Q: The target is protein C2-DOMAIN ABA-RELATED 2, from Cryptomeria japonica.

Target sequence: MAAAAAAILKLHISKGTDLAVRDMWTSDPYVVVRLGHQKVKTRVVKNNLNPVWDEDLTLFVPHSEPLVLKLEVFDKDRMSKDDQMGNGEVDLGDLASAARMLKTSPAQSLAMKNKEGSPCIKCVDGHMVQQVFLDLQNVESGQLELHIKWVDFTH

Starting minibinder: METYELDGYKVELAIDEVEKNVPGIAAIKFPDGNDVMAYFENGELKEAIAENEKYAPILDKFAKFGFKEYKKLVKEQ

The predicted pose of the binder on its target:
Amino acid sequence: MAAAAAAILKLHISKGTDLAVRDMWTSDPYVVVRLGHQKVKTRVVKNNLNPVWDEDLTLFVPHSEPLVLKLEVFDKDRMSKDDQMGNGEVDLGDLASAARMLKTSPAQSLAMKNKEGSPCIKCVDGHMVQQVFLDLQNVESGQLELHIKWVDFTH
Amino acid sequence: METYELDGYKVELAIDEVEKNVPGIAAIKFPDGNDVMAYFENGELKEAIAENEKYAPILDKFAKFGFKEYKKLVKEQ
Repeated sequence: MAAAAAAILKLHISKGTDLAVRDMWTSDPYVVVRLGHQKVKTRVVKNNLNPVWDEDLTLFVPHSEPLVLKLEVFDKDRMSKDDQMGNGEVDLGDLASAARMLKTSPAQSLAMKNKEGSPCIKCVDGHMVQQVFLDLQNVESGQLELHIKWVDFTH
Repeated sequence: METYELDGYKVELAIDEVEKNVPGIAAIKFPDGNDVMAYFENGELKEAIAENEKYAPILDKFAKFGFKEYKKLVKEQ
């Protein structure tokens, strides 16, 4: 019996900073995010190495998969395969644990504020949110800023 | 990015790219930055949640709206 998703993730892909040059003429970056077999992507921001997407992407959390987000930044190429402008991963283990504690704690929202294990994970309006500054790998430069909100299937 | 009016709310609808055999999600986005989210599996609406409890009274209606729009996209595939 396949179980329903454990939760929904609301990803806010805020911006990139100092992205690596791949195209001599222009750099048109977009972000691809993967979780298991899921793939979502931002729109393309044209001609900008410091793009601001401010875009929300939504993923579901499967019960039995490793909870690691894989992010890739690509430079859009009109003719062929897009060049990669770096990549990184975000382990969701701490966020998932914090969200579980919020859901099962009898101390309500006030106590959950005091039980955060990591300074980058906070409770915002009843949901655990992780802010991430992800240094891109396999490239000369670049960082992504994003927020990951864990949204439980609870009433 | 589509904008809709439903029950006096002006909302945006985001449905992620859906690949074959992958469950679907629709986010109904309210002007205050809160979402109602609907989860679909095997062609059925399986779960829905309101990010903010103030939208709980309209959760079912808005989730069904998202599901209706999702089904249109699957048919157009």

A: Every structure and outcome here reflects a computed view of the interface rather than a laboratory measurement.

Q: What does P23→L do, in a loop of the binder?

A: It is predicted to impair binding. Proline rests against the target's F60, while the leucine variant cannot be placed reliably. Proline's rigid ring may help shape this loop. The starting sequence remains the working design.

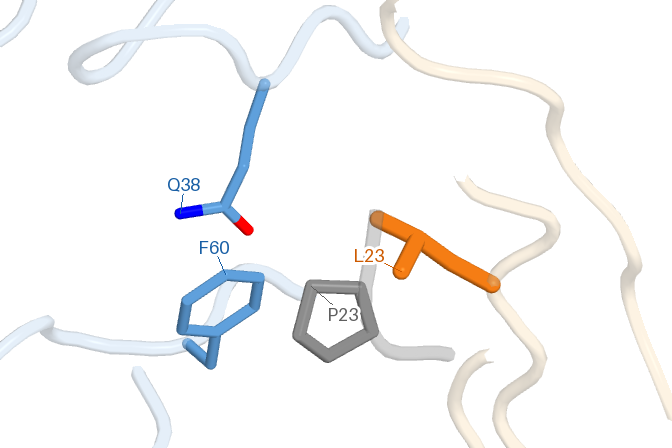
P23→L overlaid on the earlier pose, with the old side chain gray, the new one orange and target Q38 and F60 blue. These views use one predicted model apiece and draw its polar contacts as dashes; the text follows the consensus of the predictions, so the two can differ.

Q: And an aromatic ring there, P23→Y?

A: This too is predicted to impair binding. Tyrosine could in principle stack on target F60, but no dependable arrangement emerges, so P23 stays.

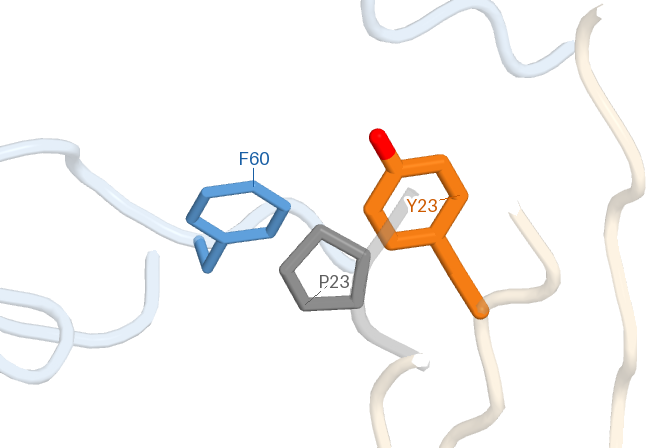
P23→Y overlaid on the earlier pose, beside target F60.

Q: What about D16→F, on the binder's second strand?

A: That swap is predicted to improve binding and enters the working design. Aspartate touches target V40; phenylalanine also reaches L57 and T58. This largely nonpolar patch probably suits a ring better than a charge. Next door, binder E17 gains a hydrogen bond to the backbone of target K39.

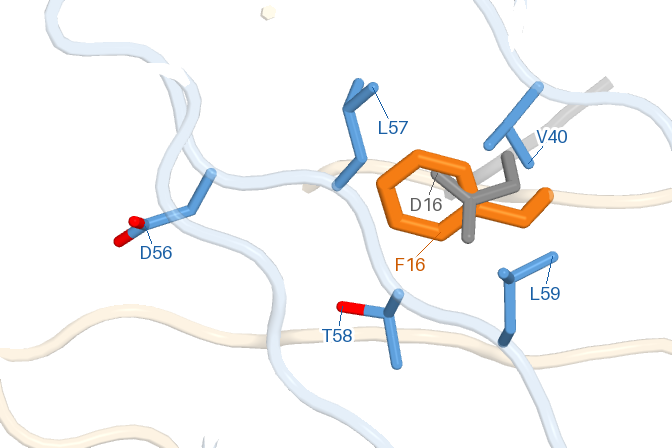
D16→F with target V40, D56, L57, T58 and L59.

Q: How does I25→Y + A27→T fare on the third strand?

A: The pair is predicted to impair binding severely and is dropped. Binder I25 lies against target T58, L59 and F60, and A27 just grazes T58. The variant's position is uncertain. Larger side chains may crowd this spot, though neither swap can be blamed alone.

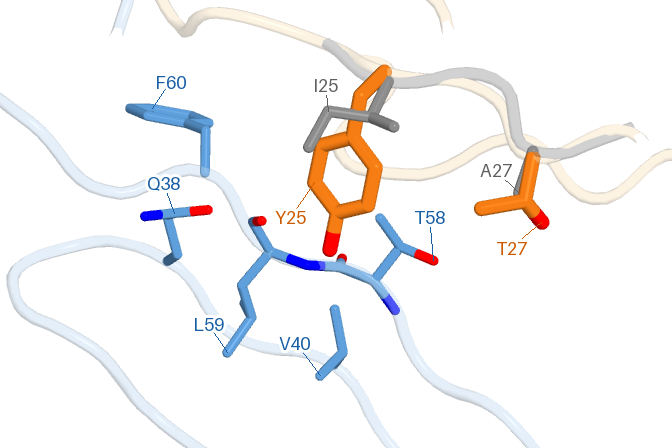
I25→Y + A27→T overlaid on the earlier pose, near target T58, L59 and F60.

Q: What happens with E51→D, in a binder loop?

A: It is predicted to impair binding greatly, so E51 stays. Glutamate lies along target K10 and K149, forms salt bridges with them and makes a backbone hydrogen bond to target H127. Aspartate keeps the salt bridges but loses the packing and the hydrogen bond, suggesting that length matters as well as charge.

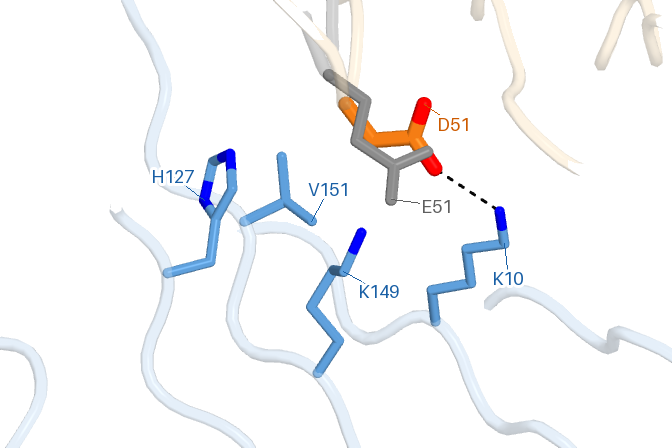
E51→D with target K10, H127, K149 and V151.

Q: And reversing a charge on the fifth strand, E47→R?

A: The reversal is predicted to impair binding sharply and is set aside. Glutamate sits against target F153, whereas the arginine variant has no trustworthy placement. E47 has no salt bridge to the target to lose, so the contacts leave the cause unclear.

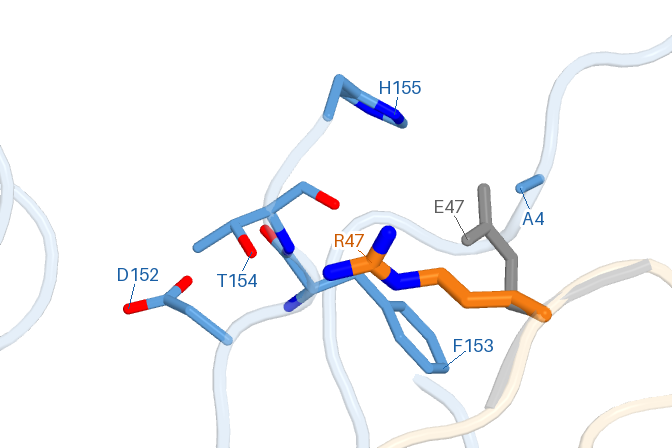
E47→R overlaid on the earlier pose, near target A4, D152 and F153.

Q: What about E47→W + A48→F?

A: Together they are predicted to impair binding heavily, and neither is kept. Binder E47 touches target F153, while A48 has no consistent partner. With the rings added, the complex is poorly defined. Excess bulk at either position is a possible cause.

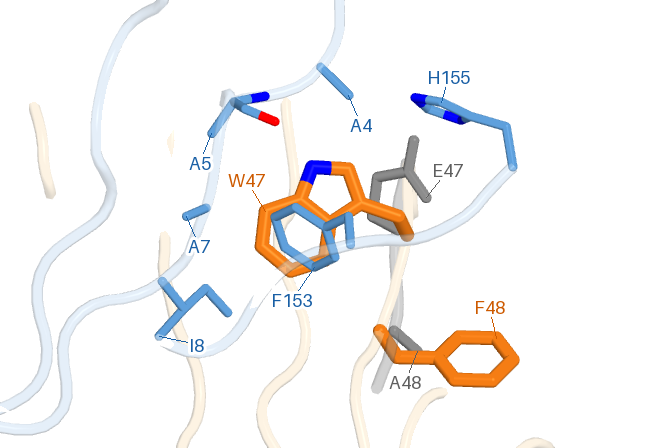
E47→W + A48→F overlaid on the earlier pose, near target A4, A5, I8 and F153.

Q: Back on the third strand, what does I25→H do?

A: Histidine is predicted to impair binding strongly, so isoleucine stays. It still touches target T58 and F60 and adds a hydrogen bond to the T58 backbone, but loses L59. Binder P23 also leaves target F60 and binder Y39 leaves target A5, although binder E17 gains packing against target K39. The new hydrogen bond seems a poor trade for a close nonpolar fit.

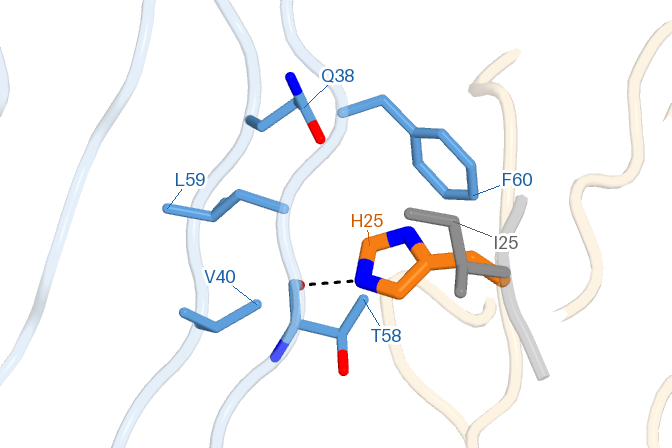
I25→H with target Q38, V40, T58, L59 and F60.

Q: How about M37→F, on the fourth strand?

A: It is predicted to improve binding greatly and joins the working design. Methionine contacts target I8 and V151; phenylalanine keeps I8 and exchanges V151 for K10 and T58. Binder I25 gains contact with target I8, while binder D35 stops packing against target K10. A flat, rigid ring may cover these strands better than a flexible chain.

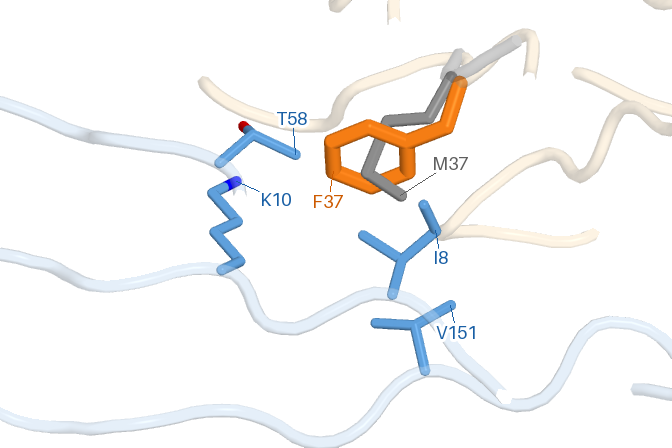
M37→F with target I8, K10, T58 and V151.

Q: What if that position then takes F37→A?

A: The swap is predicted to impair binding severely, so F37 stays. The ring's contacts with target I8, K10 and T58 disappear, the binder shifts, and alanine meets target F60 instead. Binder I25 also loses target I8. A methyl group is probably too small to hold the alignment.

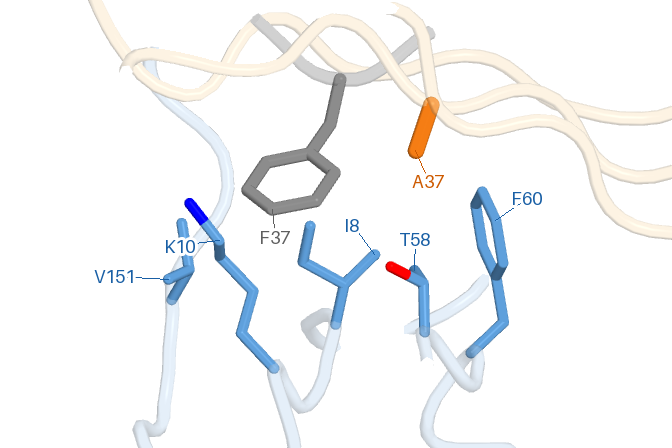
F37→A with target I8, K10, T58, F60 and V151.

Q: What comes of I49→F, on the fifth strand?

A: Here phenylalanine is predicted to impair binding sharply and is not kept. Isoleucine rests on target V151 and F153. The ring retains F153 but trades V151 for I8, and binder Y39 loses its own contact with F153. The smaller, branched side chain appears to fit better.

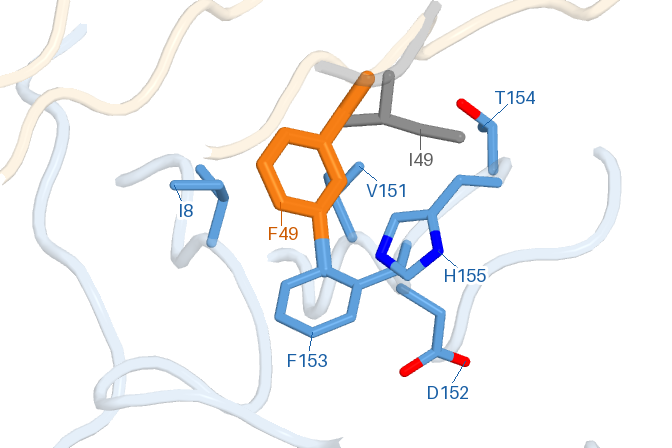
I49→F with target I8, V151, D152 and F153.

Q: And the loop swap E17→D?

A: It is predicted to impair binding, leaving the working design unchanged. Glutamate leans on target Q38 and hydrogen-bonds to the backbone of K39. Aspartate makes no lasting contact, presumably because it is a carbon shorter.

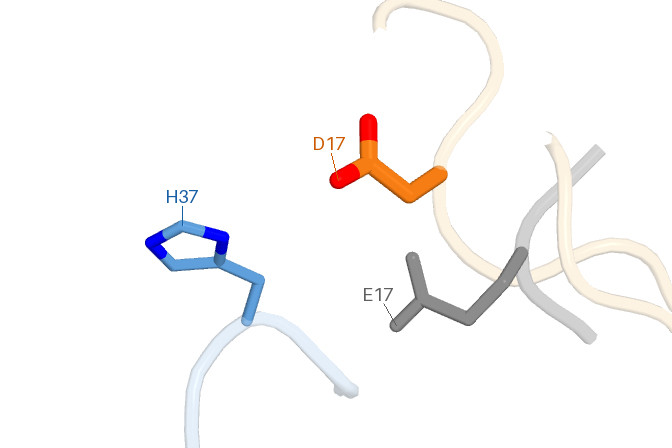
E17→D near target H37, with the old binder overlaid on the new pose.

Q: What does D35→L do on the fourth strand?

A: Leucine is predicted to impair binding greatly, so D35 stays. Aspartate forms a salt bridge with target K10 while sitting near the like charge of target D56. The variant has no reliable placement, which suggests the salt bridge is worth more than relief from that repulsion.

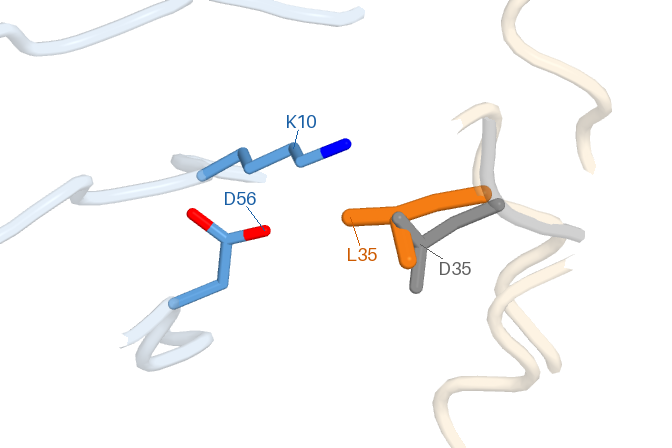
D35→L overlaid on the earlier pose, with target K10 and D56.

Q: How does the trial of E47→I turn out?

A: It is predicted to impair binding heavily and is dropped. In the working design, glutamate now touches target A4 and F153. Isoleucine might seem suited to those nonpolar neighbors, yet the variant cannot be positioned with confidence. The contacts do not explain this preference for glutamate.

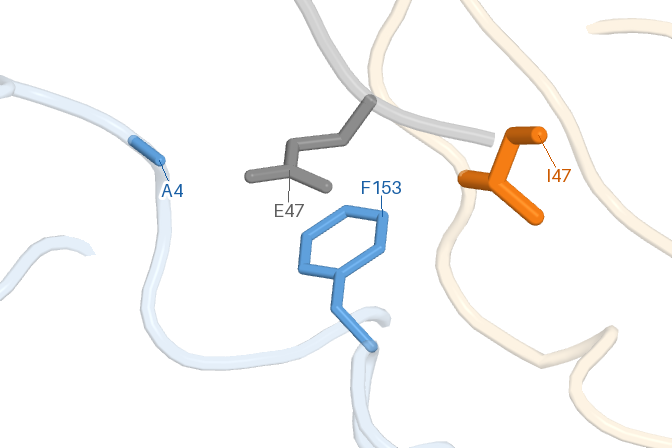
E47→I overlaid on the earlier pose, with target A4 and F153.

Q: What about A14→R + E17→Q, on the second strand and the following loop?

A: The pair is predicted to improve binding, and both swaps carry forward. Where alanine has no regular partner, arginine forms a salt bridge with target E55 and a hydrogen bond to the backbone of target K41. Glutamine, as long as glutamate, preserves the contacts with target Q38 and K39. Arginine's new bonds are a plausible cause, but neither swap is tried alone.

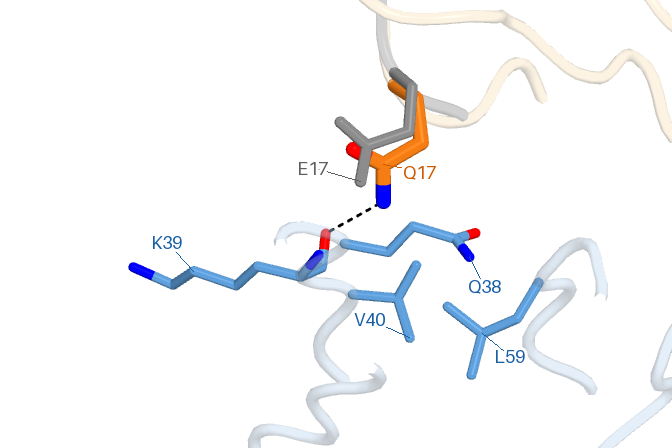
E17→Q with target Q38, K39, V40 and L59.

Q: And F16→Y + F37→K?

A: This combination is predicted to impair binding severely, so both phenylalanines stay. Binder F16 covers target V40, L57 and T58, and binder F37 covers I8, K10 and T58; the variant's contacts are uncertain. Lysine may be repelled by target K10, and tyrosine's hydroxyl may be awkward to bury, but the effects cannot be separated.

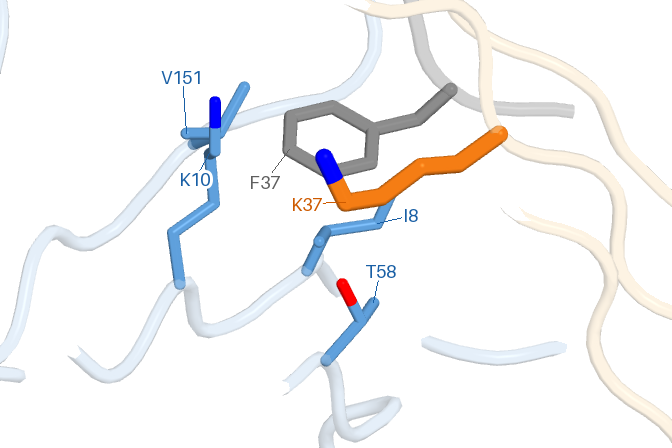
F37→K with target I8, K10, T58 and V151.

Q: What does Y39→L do on the fourth strand?

A: It is predicted to leave binding about the same, and the working design keeps Y39. Tyrosine touches target A5, F60 and F153, while leucine touches A4 and F60. Nonpolar contact with F60 may be enough here.

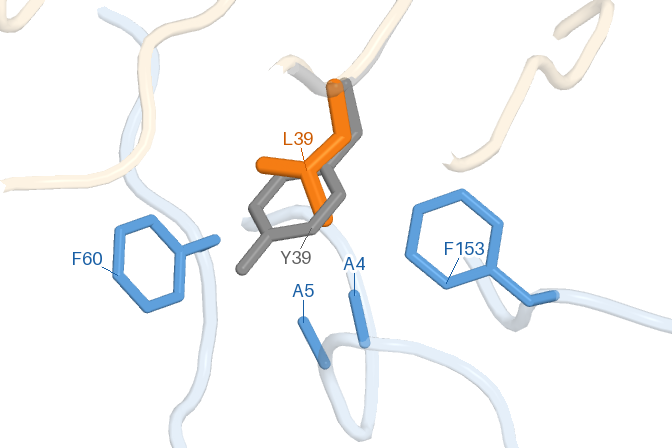
Y39→L with target A4, A5, F60 and F153.

Q: Which design comes out best overall?

A: The one carrying A14→R + D16→F + E17→Q + M37→F. These swaps together are predicted to improve binding greatly over the start, and the interface is modelled with confidence.

Final sequence: METYELDGYKVELRIFQVEKNVPGIAAIKFPDGNDVFAYFENGELKEAIAENEKYAPILDKFAKFGFKEYKKLVKEQ

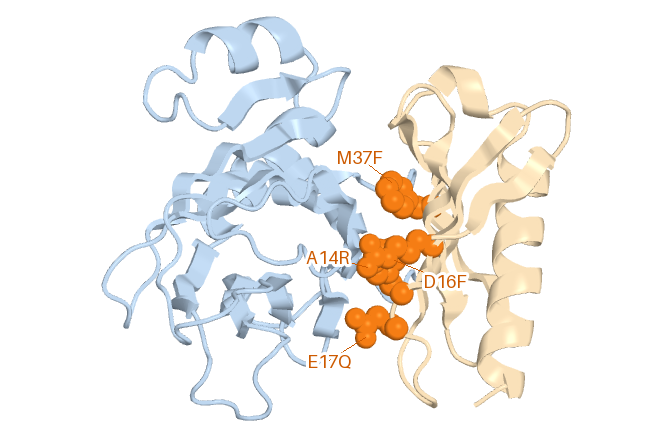
The whole final complex, with the target pale blue, the binder pale orange and side chains that differ from the start as orange spheres.

Q: So what does this target want from a binder?

A: The predictions favor a nonpolar center laid across the target's strands. On the binder, that means phenylalanine at 16 against target V40, L57 and T58, and at 37 against target I8, K10 and T58. It also means branched isoleucines at 25, by target L59 and F60, and at 49, by target V151 and F153. Binder position 23 prefers proline, while 39 accepts tyrosine or leucine.

Around that center, they favor polar side chains of suitable charge and reach: binder D35 for target K10, and binder E51 for target K10 and K149. Binder R14 and Q17 are favored as a pair, reaching target E55 and the backbone at K41 and K39. Glutamate is preferred at binder position 47, for unclear reasons.

They argue against shortening the binder's side chains at 17, 37 or 51, removing the charge at 35, placing a polar ring at 25, or adding aromatic bulk at 49.